The target was the periplasmic chaperone Skp from Mucilaginibacter.

Target sequence: MRKLFKVTLLALSLLFVGKFSNAQSKIGYVDFQSIVSQMPEAKTIKPQIDAYQKQFVTQLTAMNNELQTKGKAFQDQSKTMTDAVKATKQAELQDLQKKMQDYQATAQQQVDAKSNELVKPVTDKARAAVNDVAKEKGVNYVLDSSQGSALLVSNDGTDLTASVKTKLGIK

Starting nanobody: QVQLAESGGGLVQPGGSLRLSCSASGGTDDIYLMGWYRQAPGKQRELVASIRNGIIVTTNYADSVKGRFTISRDNVEKRVYLEMNNLKPEDTAVYYCNAKEILSEYWGQGTQVTVSS

Modelled complex:
Amino acid sequence: MRKLFKVTLLALSLLFVGKFSNAQSKIGYVDFQSIVSQMPEAKTIKPQIDAYQKQFVTQLTAMNNELQTKGKAFQDQSKTMTDAVKATKQAELQDLQKKMQDYQATAQQQVDAKSNELVKPVTDKARAAVNDVAKEKGVNYVLDSSQGSALLVSNDGTDLTASVKTKLGIK
Amino acid sequence: QVQLAESGGGLVQPGGSLRLSCSASGGTDDIYLMGWYRQAPGKQRELVASIRNGIIVTTNYADSVKGRFTISRDNVEKRVYLEMNNLKPEDTAVYYCNAKEILSEYWGQGTQVTVSS
């Protein structure tokens, strides 16, 4: 009696293992760009980038004004210059143009780095909220359904976007 | 949400020219980068040309199209153009308009360009 009951309980537990092995991963979808663009923190990014790049715009404007002024002076005075003086002034103009191009390239790299720095905490916060909602709803994987993503079709029953927006206090 | 619409694709003989147009509508004030990508059958999508409103306006081109293609932008009408000259069979692809904001990226549906001898 007791030995048969123990064998029956062991057999039932083995059947449980079979049922759990048939579980499937759940896939959720989120419009990540919609979430991130509506976060309050996102609204401050562009003004901060604009303020940061102003110093570079000011310097590039000054360099361009110097190039234009010296170029105009060369054009107006070239008839009275020796060949040696012309060559020196042309080299000066070329050097200034090169310096301006190099400065612009470097400045753009710094603006891009600043932009990435400002964006990262916003996207990290959104990602954390997606992860939290996925855990709450038993979702194993979340795909991005934003425009231009690899996702061609989404199912309304698996769309986490509204839940993530609620978690972030958006709407 | 930004919507992009391409036009100007078609069939052309080698050495011919086409002009692609892409219009942007919706909340477009924060678009800083627009461009064209292309995808040929069996290949990955690749950048063709882009125009950036950074510190100054700059353009970038794939090496395979330099000197043949010209990108330009009309900020008033929120359009970007691709002038394609001296077209070659290897330029055959679906051409996609792309636009970027700081936190968002948008794609058009694509327009077919076929260069056939």

Every structure and every verdict on binding here was predicted by computation, and none was measured.

The first mutant, I102R/S104R in the binder's CDR3, was predicted to stabilize the complex. I102 had touched only target I49, whereas R102 also reached I45 and S115. At position 104, serine had rested against target Q33, and arginine extended along the same helix to S34 and S37. Framework W107 also gained contact with target Q147. Arginine's long aliphatic stem and polar tip may suit this mixed surface, although the gain could not be assigned to either mutation alone. This mutant became the baseline.

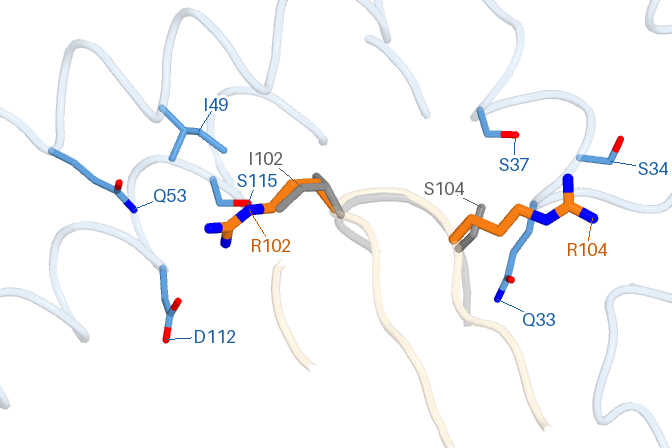
I102R/S104R, with old side chains in gray, new ones in orange, and target residues including Q33, S37, I49 and S115 in blue. The close-ups each come from a single predicted structure, whose polar contacts are dashed; the description keeps to bonds found in a majority of the models.

L103D, also in CDR3, was strongly disfavored by the calculation. The leucine had nestled among target V36, A42, I45 and V119, a hydrophobic patch formed by helices, and with aspartate no reliable binding pose emerged. Burying a carboxylate there would probably strip away its water without offering a polar partner.

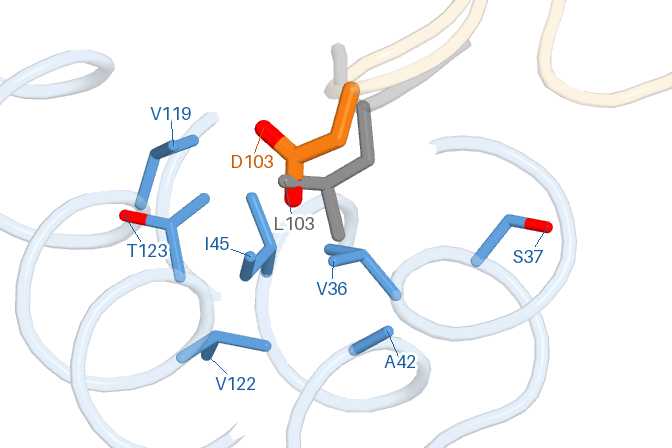
L103D overlaid on the baseline pose, among target V36, A42, I45 and V119.

Predicted binding was greatly reduced for R102Q/R104L. The arginines had spanned target I45, I49 and S115 at one site and Q33, S34 and S37 at the other, and the mutant could not be placed with confidence. Shorter reach or lost positive charge may have contributed, as may leucine facing a polar surface.

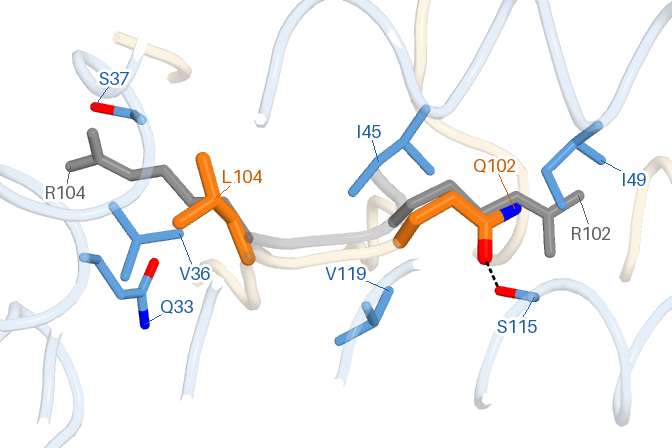
R102Q/R104L near target Q33, S37, I45, I49 and S115.

R52Y/L103M/R104N ranked far lower than the baseline. In CDR2, R52 had lain against target Q108 and formed a salt bridge with D112, which tyrosine cannot reproduce. The other mutations altered the side chains on the hydrophobic patch and the polar stretch beside it. With no dependable model of the complex, these effects could not be separated.

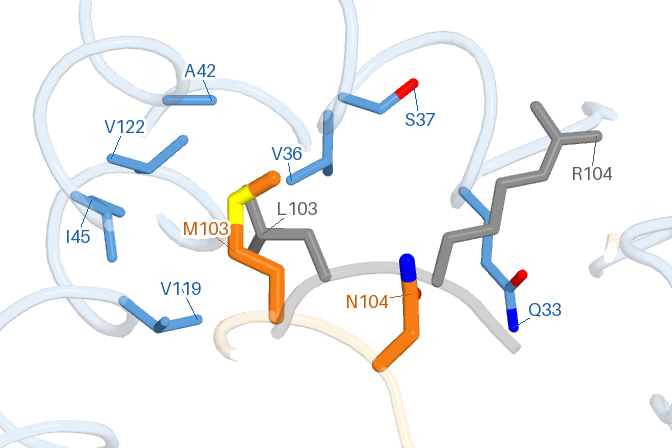
The L103M/R104N mutations beside target Q33, V36, S37, I45 and V119.

L103Y/R104F was expected to be a much weaker binder. Its position on the target was uncertain, so no new contacts could be read. Tyrosine may have pushed a bulky ring and a hydroxyl toward target V36 and I45, while phenylalanine had no polar group to offer target Q33, S34 or S37.

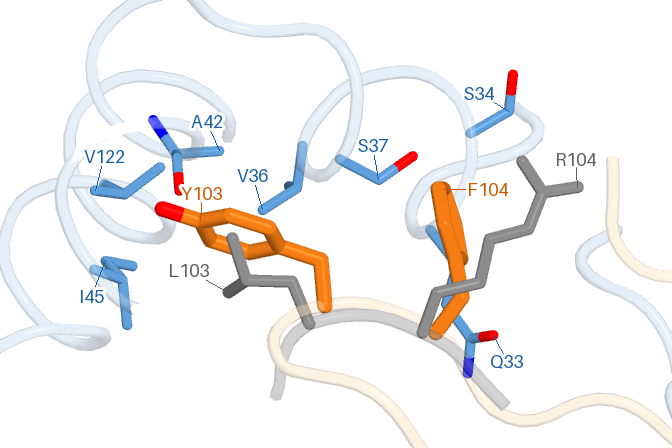
L103Y/R104F superimposed on the baseline pose, with target Q33, S34, V36, S37 and I45.

With R102Y, predicted binding was essentially unchanged. Tyrosine kept the contacts with target I45, I49 and S115 and added K46, while binder L103 picked up target V122. Position 102 therefore did not seem to need a positive charge, since another large side chain with a polar end served about as well. The extra contacts brought no clear advantage, and the baseline kept R102.

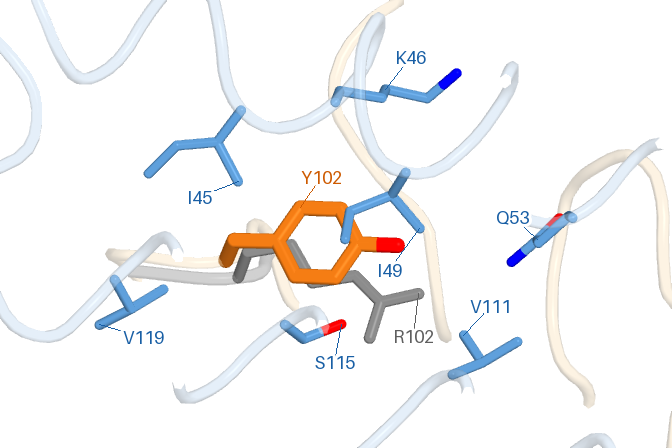
R102Y against target I45, K46, I49 and S115.

The calculation heavily disfavored R102K/L103I. Both mutations were conservative, yet no convincing pose was found. Lysine lacks the broad, flat end of the arginine that had lain by target I45, I49 and S115, and isoleucine branches closer to the backbone than leucine. Shape may thus have mattered at either position, even with charge and hydrophobicity preserved.

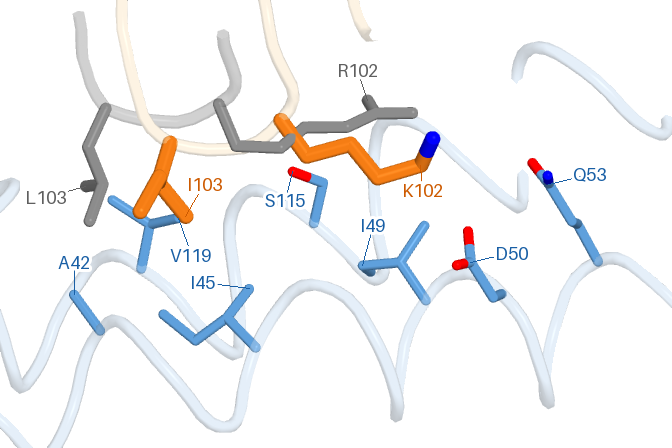
R102K/L103I with target A42, I45, I49, S115 and V119.

R102G was predicted to destabilize the complex severely. Glycine left no side chain to cover target I45, I49 and S115, and the binder's placement became unreliable. Because isoleucine, arginine and tyrosine had all supported a pose, lost bulk or a more flexible CDR3 was a likelier cause than lost charge.

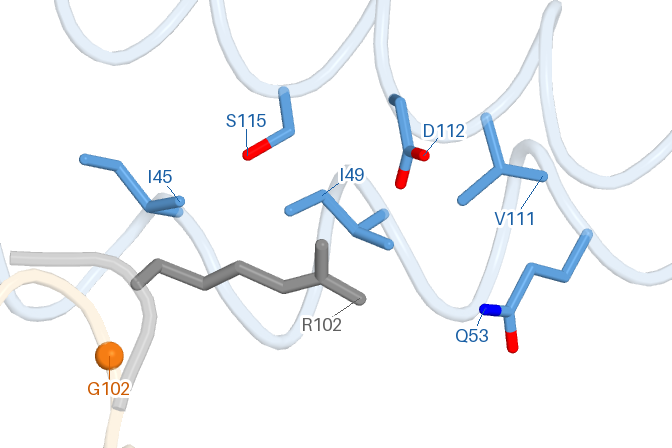
R102G mapped onto the baseline pose, near target I45, I49 and S115.

The CDR3 mutant L103F/Y106E ranked lower. Phenylalanine retained the leucine's partners and added target S37 and V122, but neighboring R102 exchanged target I49 and S115 for V119, and binder W107 lost its packing against target Q147. E106, like the tyrosine before it, only grazed Q147. The larger ring may have displaced the loop, though the new negative charge could also have played a part. More contacts at one residue did not mean a better interface overall.

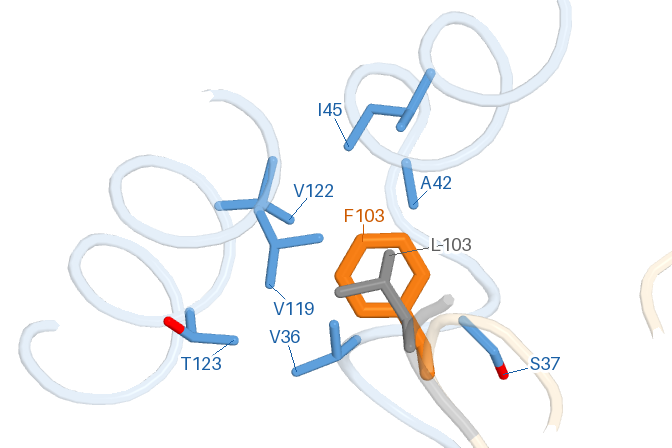
The L103F mutation among target V36, S37, A42, I45, V119 and V122.

For L103M/R104K/Y106T, predicted binding was sharply reduced, and no trustworthy pose remained. Y106 had only brushed target Q147, whereas L103 and R104 had been well seated on the target's helices. Both mutants containing M103 had now fared badly, but each carried other mutations, so methionine could not be singled out.

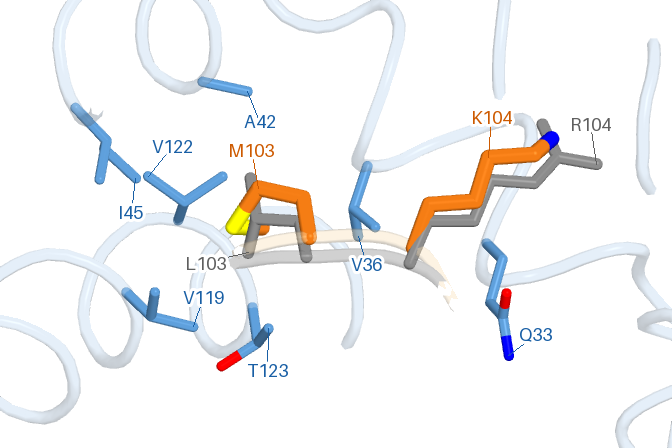
The L103M/R104K mutations near target Q33, V36, A42, I45 and V119.

I56S/L103N/R104L ranked far below the baseline. It shrank the CDR2 side chain touching target Q104, put a polar amide at the hydrophobic patch, and put a hydrocarbon at the polar stretch around target S34. The model gave no firm arrangement to inspect, but this reversal of polarity in CDR3 was a plausible cause.

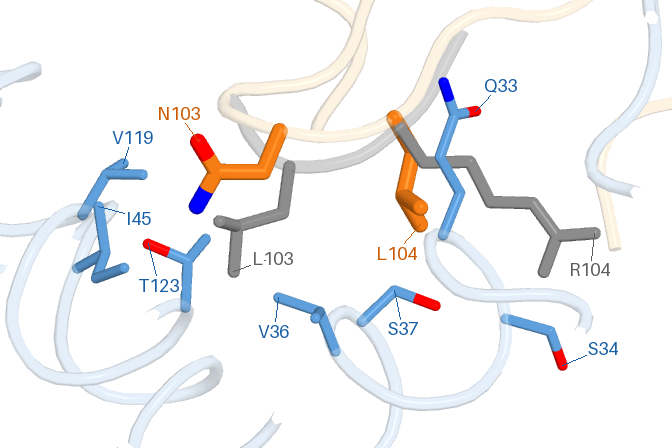
The L103N/R104L mutations on the baseline pose, with target Q33, S34, V36, I45 and V119.

R104Q/Y106Q was expected to be a weaker binder. Q104 still met target Q33 and S37 but no longer S34, and binder R102 lost its packing against target S115. Position 106 remained at the fringe, scarcely reaching target Q147. The contacts suggested that glutamine covered the polar stretch less fully than arginine, although a cost from Y106Q could not be excluded.

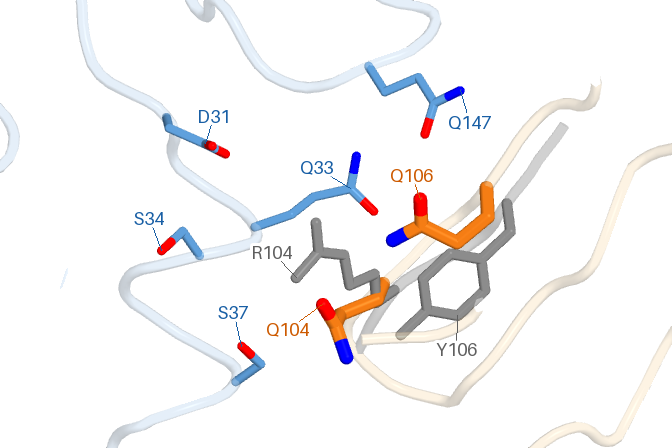
R104Q/Y106Q beside target Q33, S34, S37 and Q147.

I56V, in CDR2, was favored by the calculation. Valine is β-branched like isoleucine but one carbon smaller, and it leaned on target Q104 just as isoleucine had. The contacts did not explain the gain. I56V joined R102 and R104 in the new baseline.

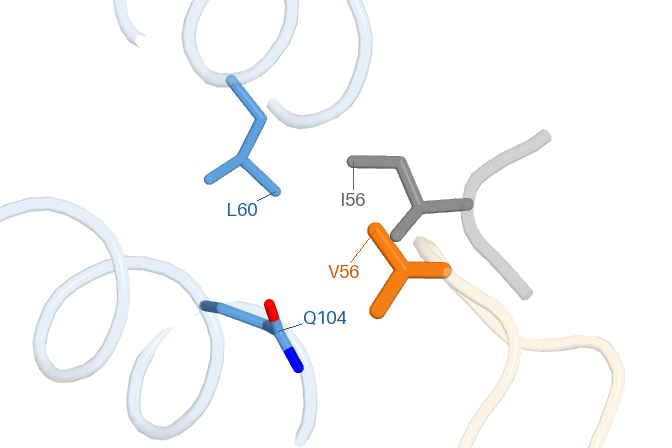
I56V with target L60 and Q104.

D29T/R104Y/E105A was predicted to destabilize the complex. In CDR1, T29 gave up a marginal contact with target K46. In CDR3, Y104 kept target Q33 and S37 but missed S34, and A105 only skimmed Q33, with which E105 had made a backbone hydrogen bond. Binder R102 also lost its hydrogen bond to target S115, and binder W107 its packing against target Q147 and G148. Losses so widely spread suggested a shift of CDR3, which could not be traced to any one mutation.

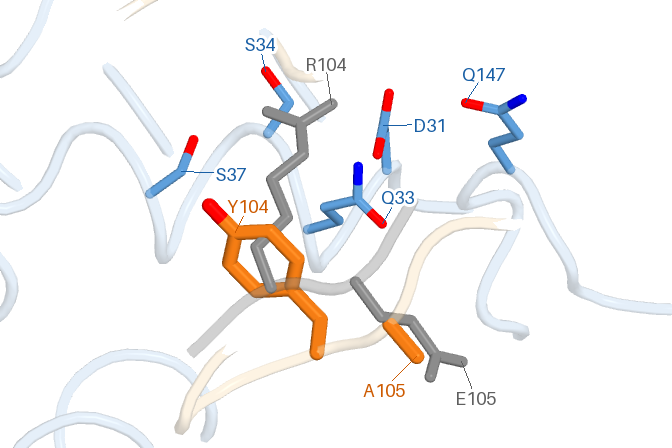
The R104Y/E105A mutations near target Q33, S34, S37 and Q147.

Predicted binding was drastically reduced by I55D. This CDR2 isoleucine had sat against target F56, A107 and V111 and made a backbone hydrogen bond to Q108. The aspartate mutant had no well-defined pose, probably because this second hydrophobic patch could not compensate for a buried charge.

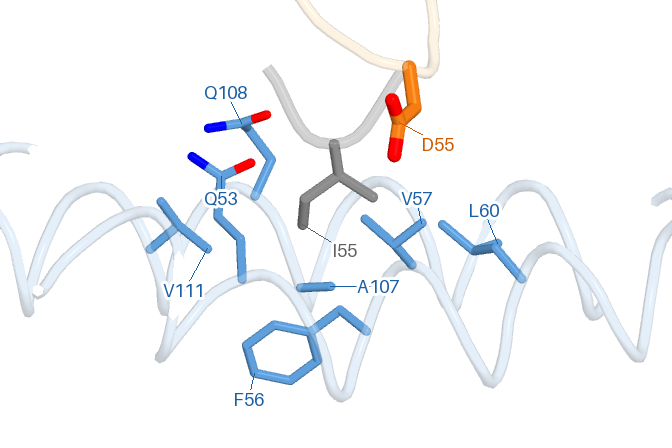
I55D placed on the baseline pose, among target F56, A107, Q108 and V111.

L33V/G54V/I55V ranked higher than the baseline. In CDR2, G54 had made only glancing contact with target Q53 and Q108, whereas V54 packed against Q108 and V111 and formed a backbone hydrogen bond to Q108. V55 stayed on target F56 and A107, traded packing against V111 for Q108, and switched its backbone hydrogen bond from Q108 to Q53. The adjacent valines appeared to share a surface that I55 had largely covered alone. Binder position 33, in CDR1, had no stable target contact before or after, though an indirect effect was possible. All three mutations were carried forward.

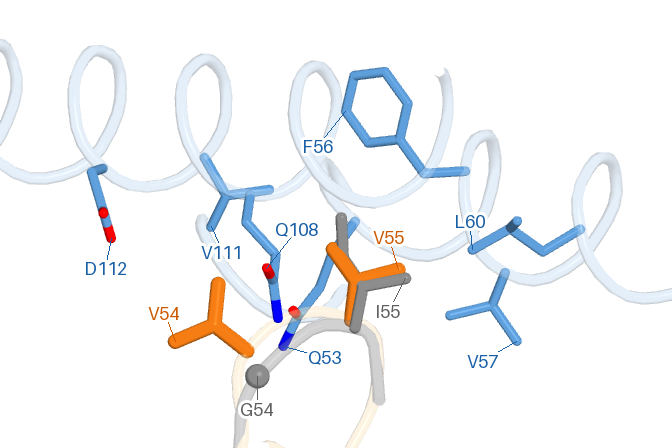
The G54V/I55V mutations against target Q53, F56, Q108 and V111.

The best design overall was L33V/G54V/I55V/I56V/I102R/S104R. It ranked far higher than the starting nanobody, and its interface was predicted with confidence.

Final sequence: QVQLAESGGGLVQPGGSLRLSCSASGGTDDIYVMGWYRQAPGKQRELVASIRNVVVVTTNYADSVKGRFTISRDNVEKRVYLEMNNLKPEDTAVYYCNAKERLREYWGQGTQVTVSS

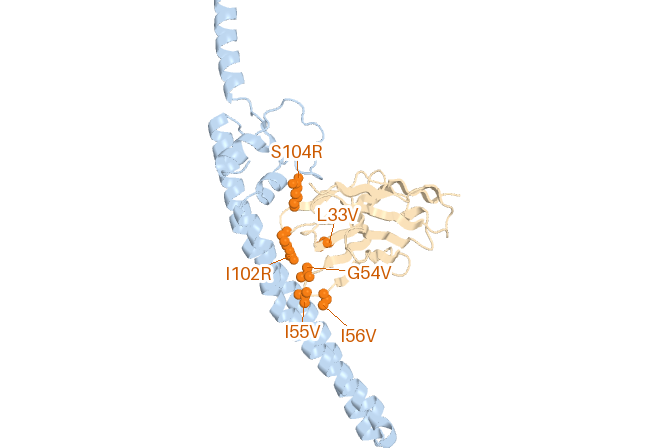
The whole final complex, with the target in pale blue, the binder in pale orange, and side chains that differ from the start as orange spheres.

The predictions favored a binder that covered two hydrophobic patches on the target's helices and met their rims with polar groups. In CDR3, leucine was preferred at position 103, against target V36, A42, I45 and V119. Every mutant replacing it ranked lower, though only aspartate was tried alone. Position 102 suited a large side chain, arginine or tyrosine, spanning target I45, I49 and S115. At position 104, the best designs carried arginine along target Q33, S34 and S37.

In CDR2, the calculation favored compact hydrophobic side chains, with valines at positions 54 to 56 facing target F56, Q104, A107, Q108 and V111. Around them, the best design had a salt bridge from binder R52 to target D112 and a hydrogen bond from binder T58 to target Q108, while binder E105 and W107 made backbone hydrogen bonds to target Q33 and Q147, respectively. The clearest things to avoid were aspartate at binder position 55 or 103 and glycine at 102. Mutants that replaced R104 or loosened neighboring CDR3 contacts were disfavored as well.